Tuning an antibody against a VapC family toxin

The target was a type II toxin-antitoxin system VapC family toxin from a Ktedonobacteraceae bacterium: MNNIVVVDTSVVVKWIVTVSDSDIARALLAEWTNKNVRMLAPTLLVYEAVNSLYKYIRAGQMPLEDAELGLRKVIFPLVTLDNSKEPSFSLRTIALASQFHLPATYDAHYLALAEREGCELWTADT

The starting antibody Fv, numbered sequentially along each chain, was: VH: EVQLVQSGAEVKKPGSSVKVSCKASGYTLGDYELHWVRQAPGQSLEWIGYIDPEEGSIDYNQKFKNRATLTVDNPTNTAYMELSSLRSEDTAFYYCVNDPAIETYWGQGTLVTVSS VL: DIQLTQSPSTLSASVGDRVTITCRASESSYEGTFTFLTWFQQKPGKAPKLLMYAMSIRGSGVPSRFSGSGSGTEFTLTISSLQPDDFATYYCQQESGYRWSFGQGTKVEVK

Backbone model:
Amino acid sequence: MNNIVVVDTSVVVKWIVTVSDSDIARALLAEWTNKNVRMLAPTLLVYEAVNSLYKYIRAGQMPLEDAELGLRKVIFPLVTLDNSKEPSFSLRTIALASQFHLPATYDAHYLALAEREGCELWTADT
Amino acid sequence: EVQLVQSGAEVKKPGSSVKVSCKASGYTLGDYELHWVRQAPGQSLEWIGYIDPEEGSIDYNQKFKNRATLTVDNPTNTAYMELSSLRSEDTAFYYCVNDPAIETYWGQGTLVTVSS
Amino acid sequence: DIQLTQSPSTLSASVGDRVTITCRASESSYEGTFTFLTWFQQKPGKAPKLLMYAMSIRGSGVPSRFSGSGSGTEFTLTISSLQPDDFATYYCQQESGYRWSFGQGTKVEVK
């Protein structure tokens, strides 16, 4: 049985920055890697993670070098990016966003991927 | 299979220079950072510097900044570390270390002995 | 540059013992930074081998008896039940701004 989880930006950024629940996020990362759980995300993660880390840099909470290290040594090596371009996936993403009355489709991409893989979506957002 | 194969042991006189080679196989050396580390016999590990061949970035431990030179020859997939103005305290094993994030690969080490 | 201090410098232990090695960093680059701490194992006459990275993630093929933890400036490597293959020297290493720092090493030897 494949152990797969879908992770979103709120989780993966907490691996790199130190905020109140980063200890929990890092413990999950260690558990997943040590148990060979595959961490999956849509390619949207790349853009969202880079933007989120940049916000920490602008706030003076992280130097550029540490954001680059976190992306190169932690996020990108450990997260598998799903590069599916199937129209049915995009249509399902829209349907999920509509079903849950989301203000945009960004979160729905993660939901659609978790649904397709039959696995949990892990997020630190509400 | 990833391997880093270094040149053989060298015996050098004080004041001379040494150039250690590190040939990569199983991947393209220029795609990743390469670090150099030394270890005097019975002593701890000491970082010398790194080179990023793709971006051309190089940085050194301040201790070696005026004596160490790191280069990469992409056509031969080989890195070099040159250390000049050798002294007896430079007697050590010299390692190249490729760090492509999750897996870290070390060369087998090159013993450089500096004696008169 | 960050200085790493390991303790103890030498540790005598028997097969089956629980072994704990501590690594302390002199400072971080700024408050609240993630510390990218790595542990290497080295046996006599051999190059170091990756053991743990990002504090607590085991390298490929590393047995589950090895674990790492830590926060702030203090980090630990634990071997839950020492095996004959584990008699070696252990180094912590920190990467910050593409620069590496090493601890002075902890030798684990037969009691």
């Amino acid at each position: 049985m494949n152990n797969i989880v879908v992770v979103d930006t709120s989780v993966v950024v907490k691996w790199i920055v130190t905020v109140s629940d980063s200890d929990i996020a890092r413990a999950l990362l260690a558990e997943w890697t040590n148990k060979n759980v595959r961490m999956l995300a849509p390619t949207l993660l790349v853009y969202e993670a880079v933007n989120s880390l940049y916000k920490y840099i602008r706030a003076g909470q992280m130097p550029l070098e540490d954001a680059e290290l976190g992306l190169r040594k932690v996020i990108f090596p450990l997260v598998t990016l799903d590069n599916s371009k199937e129209p049915s996936f995009s249509l399902r993403t829209i349907a999920l966003a509509s079903q849950f009355h989301l203000p945009a489709t960004y979160d729905a991409h993660y939901l659609a991927l978790a649904e397709r893989e039959g696995c949990e979506l892990w997020t630190a957002d509400t | 299979e990833v391997q880093l194969v270094q040149s053989g042991a060298e015996v050098k006189k004080p004041g001379s220079s040494v150039k250690v080679s590190c040939k990569a196989s199983g991947y393209t050396l220029g795609d990743y950072e390469l670090h150099w580390v030394r270890q005097a016999p019975g002593q701890s590990l000491e970082w010398i510097g790194y080179i990023d061949p793709e971006e051309g970035s190089i940085d050194y431990n301040q201790k070696f900044k005026n004596r160490a030179t790191l280069t990469v020859d992409n056509p031969t997939n080989t890195a070099y570390m040159e250390l000049s103005s050798l002294r007896s305290e430079d007697t050590a094993f010299y390692y190249c270390v490729n760090d492509p994030a999750i897996e870290t690969y070390w060369g087998q080490g090159t013993l450089v002995t500096v004696s008169s | 540059d960050i200085q790493l201090t390991q303790s103890p410098s030498t540790l005598s232990a028997s097969v089956g013992d629980r072994v704990t090695i501590t690594c302390r960093a002199s400072e971080s680059s700024y408050e609240g930074t993630f510390t990218f701490l790595t542990w290497f194992q080295q046996k006599p006459g051999k190059a170091p081998k990756l053991l743990m990275y990002a504090m607590s993630i085991r390298g490929s093929g590393v047995p589950s008896r090895f674990s790492g933890s830590g926060s702030g400036t203090e980090f630990t490597l634990t071997i839950s039940s020492l095996q004959p293959d584990d008699f070696a020297t252990y180094y912590c290493q920190q990467e910050s701004g593409y620069r590496w720092s090493f601890g002075q090493g902890t030798k684990v030897e037969v009691k």

All structures and binding outcomes here were computed, not measured.

The first candidate paired heavy Ile102Phe with light Ser56Asp and was predicted to be harmless, with no gain. Phenylalanine covered the target's Pro77 and Leu78 just as isoleucine had. Asp56 traded a backbone hydrogen bond with target Asn34 for a salt bridge to Arg26. The starting sequence remained the working design.

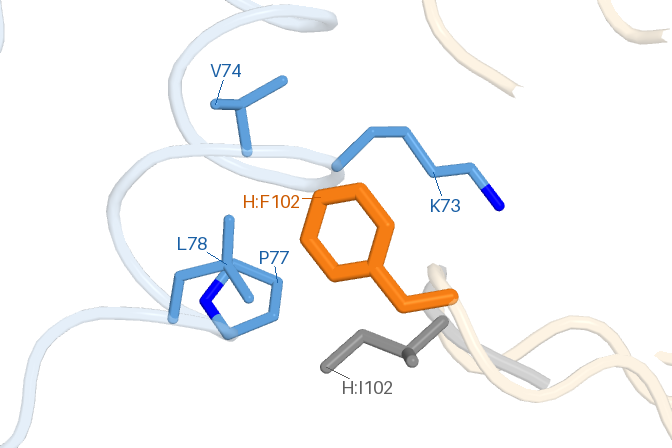
Heavy Ile102Phe near Pro77 and Leu78, with the old side chain gray, the new one orange and target residues blue. Here and below, any dashes link polar atoms that lie close in one sampled model; the discussion ignores those that don't recur across predictions.

With light Gly32Asp, Phe34Glu and Tyr98Phe, the modelled interaction got much weaker, and the set was dropped. No reliable pose emerged. Gly32 had hydrogen-bonded to target Thr18, Phe34 had rested on Ile16 and Val74, and Tyr98 had hydrogen-bonded to Glu68. Putting a charge against that greasy pair was plausibly costly, though the other mutations may have contributed.

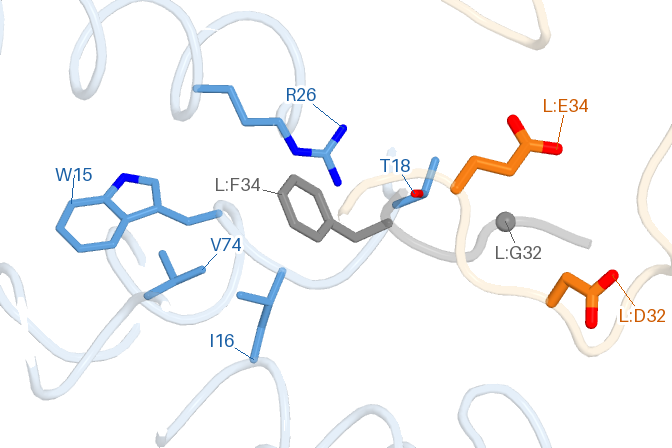
Light Phe34Glu and Gly32Asp beside target Ile16, Thr18 and Val74.

Light Ser96Tyr, Gly97Asn and Tyr98Glu together were predicted to be harmful and were discarded. Tyr96 found no lasting partner, while Asn97 leaned on target Glu65. Position 98 had bonded to target Glu68 and lain against Arg72, but now placed a negative charge near Glu68, suggesting repulsion.

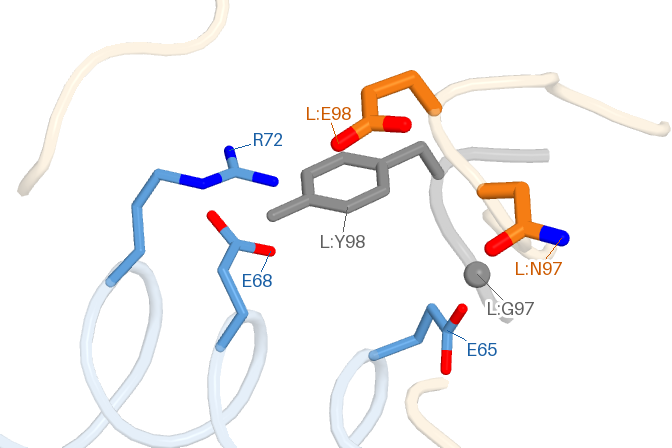
Light Tyr98Glu and Gly97Asn with target Glu65, Glu68 and Arg72.

Next came heavy Ala101Leu with light Ile57Tyr and Arg58Ser, which sharply weakened the modelled interaction and were not kept. Ala101 had sat against the target's Lys73 and Pro77, Ile57 against Leu29 and Thr33, and Arg58 against Asn34. The larger residues may have crowded these helices, but the pose was too uncertain to tell.

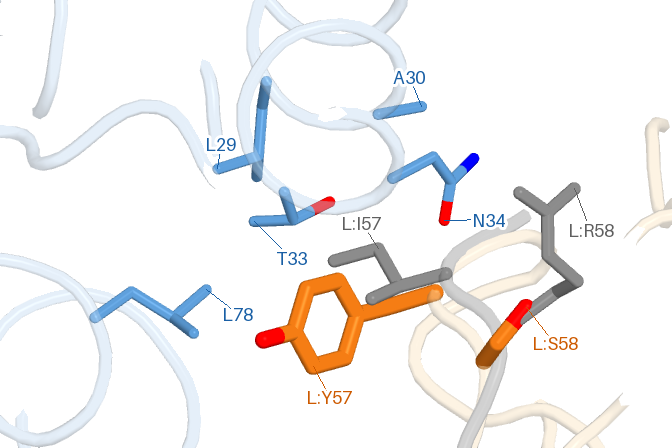
Light Ile57Tyr and Arg58Ser, laid onto the earlier pose, near target Leu29, Thr33 and Asn34.

Heavy Asp99Glu plus light Phe34Asn was predicted to be harmful, so the working design stood. Again there was no trustworthy pose. Glutamate preserved the charge that had paired Asp99 with target Lys73 but lengthened its reach. Asparagine replaced the ring on Ile16 and Val74 with a small polar group, another hint that this patch preferred a hydrophobic partner.

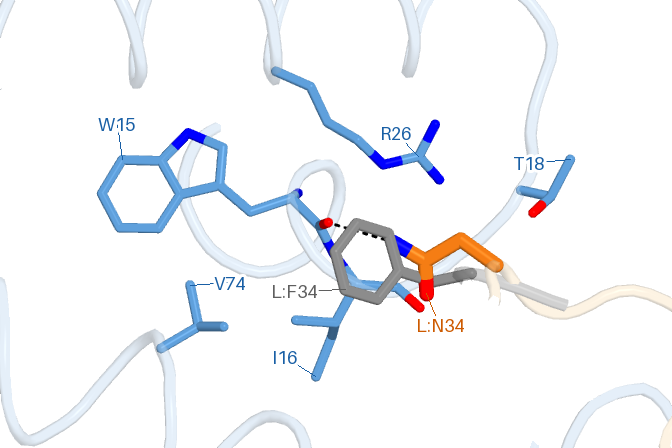
Light Phe34Asn beside target Ile16 and Val74.

Light Tyr30Gln and Tyr53Val, the latter in the framework, left the modelled interaction about the same and were not adopted. Tyr30 had lain against target Gln61 and Pro63, and Tyr53 had grazed Leu78. Neither replacement held a contact, so the rings seemed to contribute little at this stage.

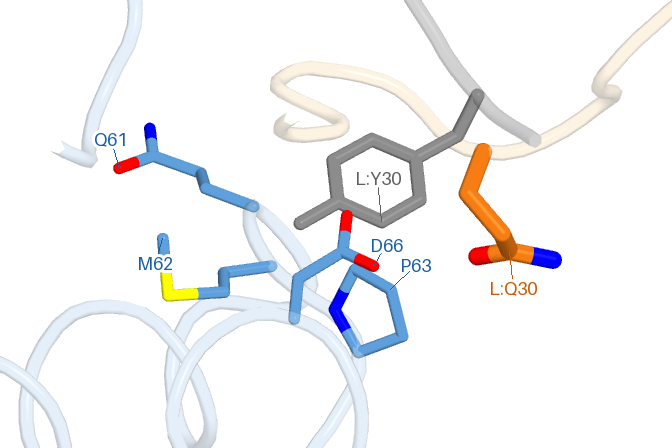
Light Tyr30Gln near target Gln61 and Pro63.

Charged residues at the same positions, light Tyr30Asp and Tyr53Arg, were predicted to be harmless but earned no place. Neither engaged the target steadily. Light Tyr98 picked up contacts with target Glu65, Leu69 and Arg72, perhaps offsetting the losses.

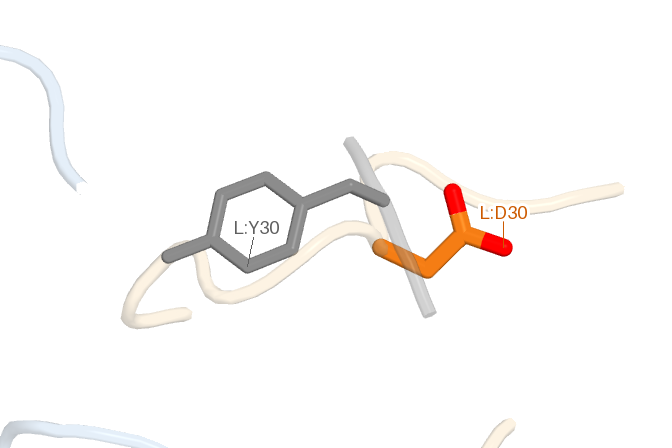
Light Tyr30Asp, with the old binder laid onto the new pose and no target residue close enough to draw.

Combining light Tyr30Trp, Ile57Val and Tyr98Asn made no real difference to predicted binding, and none was retained. Trp30 lost the tyrosine's contacts. Val57 kept target Thr33 and exchanged Leu29 for Leu78, while Asn98 left Glu68 and Arg72 for Glu65. Heavy Asp99 gained a salt bridge to target Arg72, which may have compensated.

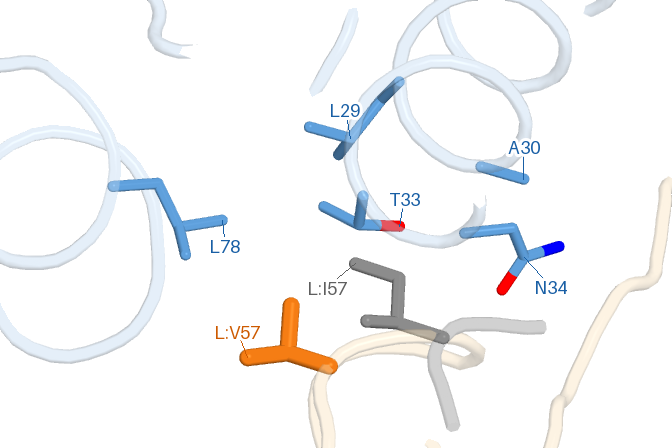
Light Ile57Val among target Leu29, Thr33 and Leu78.

Heavy Ala101Gly with light Glu95Asp was neutral in the prediction and was set aside. Glycine only brushed the target's Lys73 and Pro77, where alanine had packed. Asp95 preserved both the contact with Leu69 and the salt bridge to Lys73, suggesting that either acid could serve there.

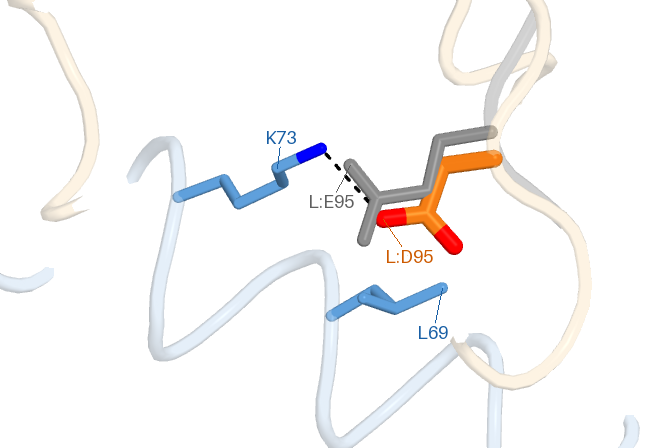
Light Glu95Asp with target Leu69 and Lys73.

When light Gly32Asn was paired with Ser56Ala, the modelled interaction got much stronger, and this became the working design. Gly32 had bonded only to target Thr18. Asn32 hydrogen-bonded to the backbones of Thr18 and Gln61 and nestled against Val17 and Met62. Nearby, light Phe34 gained contacts with target Asp66 and Gly70, while Ala56 lost serine's backbone bond to Asn34. A better-seated first light-chain loop could explain the gain, but neither mutation was tested alone.

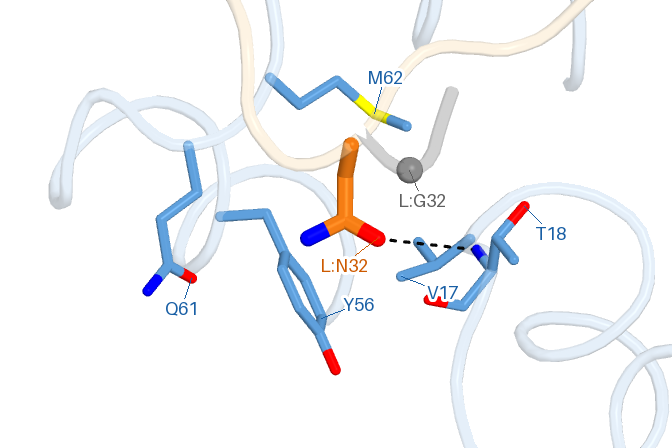
Light Gly32Asn among target Val17, Thr18, Gln61 and Met62.

Heavy Asp52Tyr, light Phe36Ser and light Met55Glu were predicted to be helpful as a group and were carried forward. Met55 had merely skimmed target Arg26, whereas glutamate formed a salt bridge with it. Tyr52 just reached target Arg72, which also gained contacts from heavy Tyr32 and Asp99. These additions apparently outweighed losing the Phe36 ring from the target's Leu69, Lys73 and Val74.

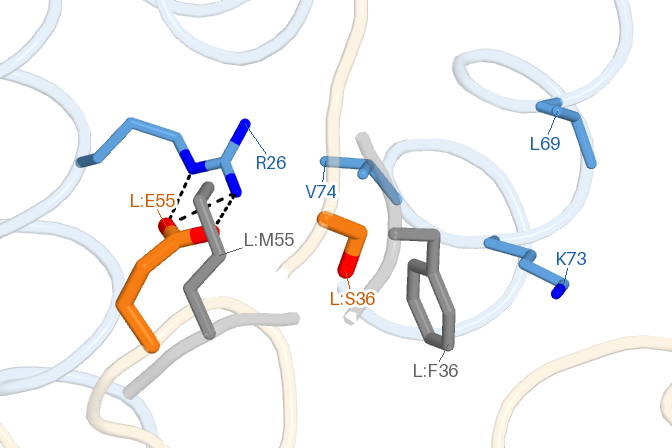
Light Phe36Ser and Met55Glu with target Arg26, Leu69, Lys73 and Val74.

The modelled interaction held steady with heavy Ala101Glu and light Tyr30Val, so the working design stayed. Glu101 only skirted target Arg72 and Lys73, much like alanine, and formed no salt bridge despite their positive charges. Val30 gave up target Pro63 for a faint touch on Thr18.

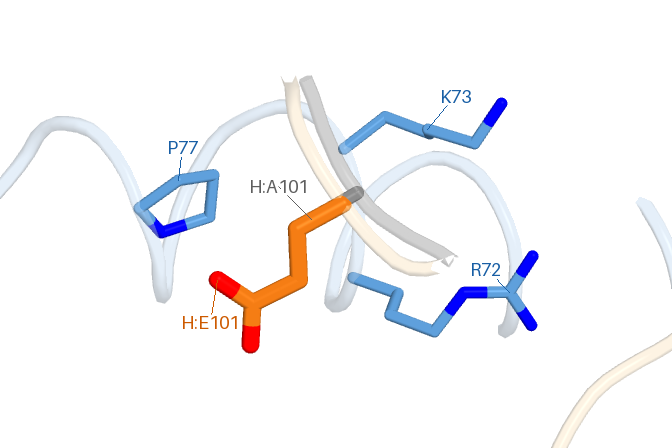
Heavy Ala101Glu near target Arg72, Lys73 and Pro77.

Heavy Ile102Tyr with light Ile57Phe was predicted to be very harmful and was rejected. Both rings kept the old contacts and added target Leu78, and Tyr102 hydrogen-bonded to the Pro77 backbone, so the local contacts did not explain the result. Elsewhere, heavy Tyr32, Asp99 and Pro100 lost interactions with target Arg72. The added bulk may have nudged the heavy chain out of position.

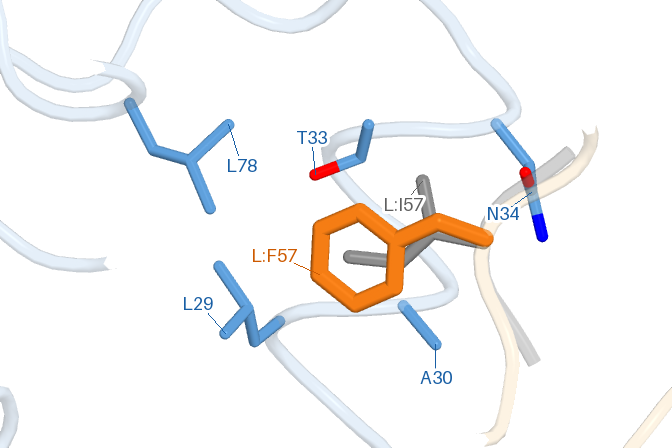
Light Ile57Phe against target Leu29, Ala30, Thr33 and Leu78.

Heavy Glu55Leu, light Asn32Gly and light Ser36Leu made the modelled interaction stronger, and all were kept. Leu55 made no steady contact but removed a negative charge near target Glu68, which now hydrogen-bonded to heavy Tyr52. Leu36 packed against target Lys73, where serine had only grazed Arg26, and light Tyr53 bonded to the Lys73 backbone. The restored Gly32 gave up target Val17, Tyr56 and Gln61 for a backbone bond with Thr18. Less repulsion and better packing were likely reasons for the gain, which did not require Asn32.

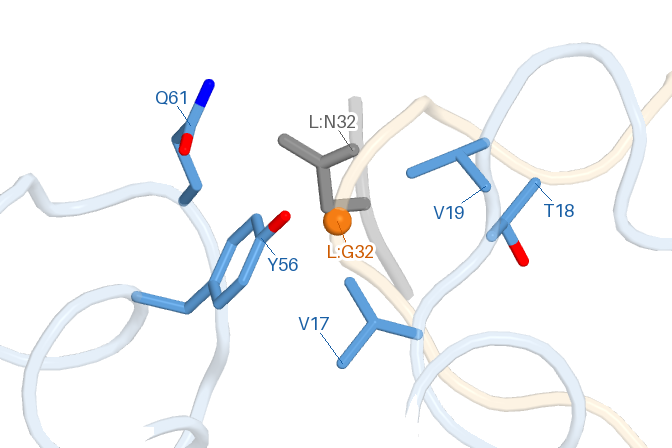
Light Asn32Gly near target Val17, Thr18, Tyr56 and Gln61.

With light Tyr30Gly, Glu55Gln and Ser96Tyr, the modelled interaction became far weaker, and the mutations were dropped. Neutral Gln55 lost the salt bridge to target Arg26, and light Thr35 and Thr33 lost backbone bonds to Arg26 and Thr18. Gly30 touched nothing steadily, and Tyr96 only brushed target Asp66 and Leu69. The missing charge was a natural suspect, though glycine could have loosened its loop, and Tyr96 had also featured in an earlier setback.

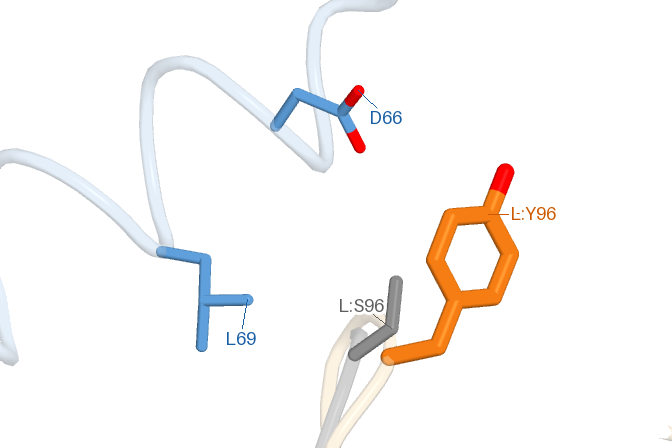
Light Ser96Tyr near target Asp66 and Leu69, with the old binder laid onto the new pose.

The best design carried heavy Asp52Tyr and Glu55Leu with light Phe36Leu, Met55Glu and Ser56Ala. It had a confidently modelled interface and was predicted to bind far better than the start: VH: EVQLVQSGAEVKKPGSSVKVSCKASGYTLGDYELHWVRQAPGQSLEWIGYIYPELGSIDYNQKFKNRATLTVDNPTNTAYMELSSLRSEDTAFYYCVNDPAIETYWGQGTLVTVSS VL: DIQLTQSPSTLSASVGDRVTITCRASESSYEGTFTLLTWFQQKPGKAPKLLMYAEAIRGSGVPSRFSGSGSGTEFTLTISSLQPDDFATYYCQQESGYRWSFGQGTKVEVK

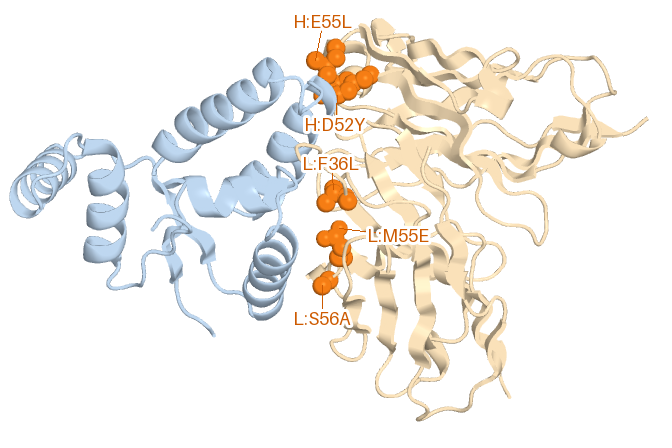
The final complex, with the target pale blue, the binder pale orange and side chains that differ from the start as orange spheres.

Overall, the predictions favored acids facing the target's basic residues: heavy Glu33 at Arg72, heavy Asp99 and light Glu95 (or aspartate) at Lys73, and light Glu55 at Arg26. Near target Glu68 they favored neutral hydrogen-bond donors, supplied by heavy Tyr52 and light Tyr98. Hydrophobic contact came from light Phe34 on target Ile16, Leu69 and Val74, light Leu36 along Lys73, heavy Ala101 and Ile102 around Pro77 and Leu78, and light Ile57 on Ala30 and Thr33. Backbone bonds tied light Gly32 and Thr33 to target Thr18, and light Ala56 and Arg58 to Asn34, while light position 30 tolerated varied side chains.

The predictions argued against acids near target Glu68, polar replacements for light Phe34, aromatic rings at light 57 or 96, and removing the charge from light Glu55. Because every candidate combined mutations, each of these preferences remained an inference.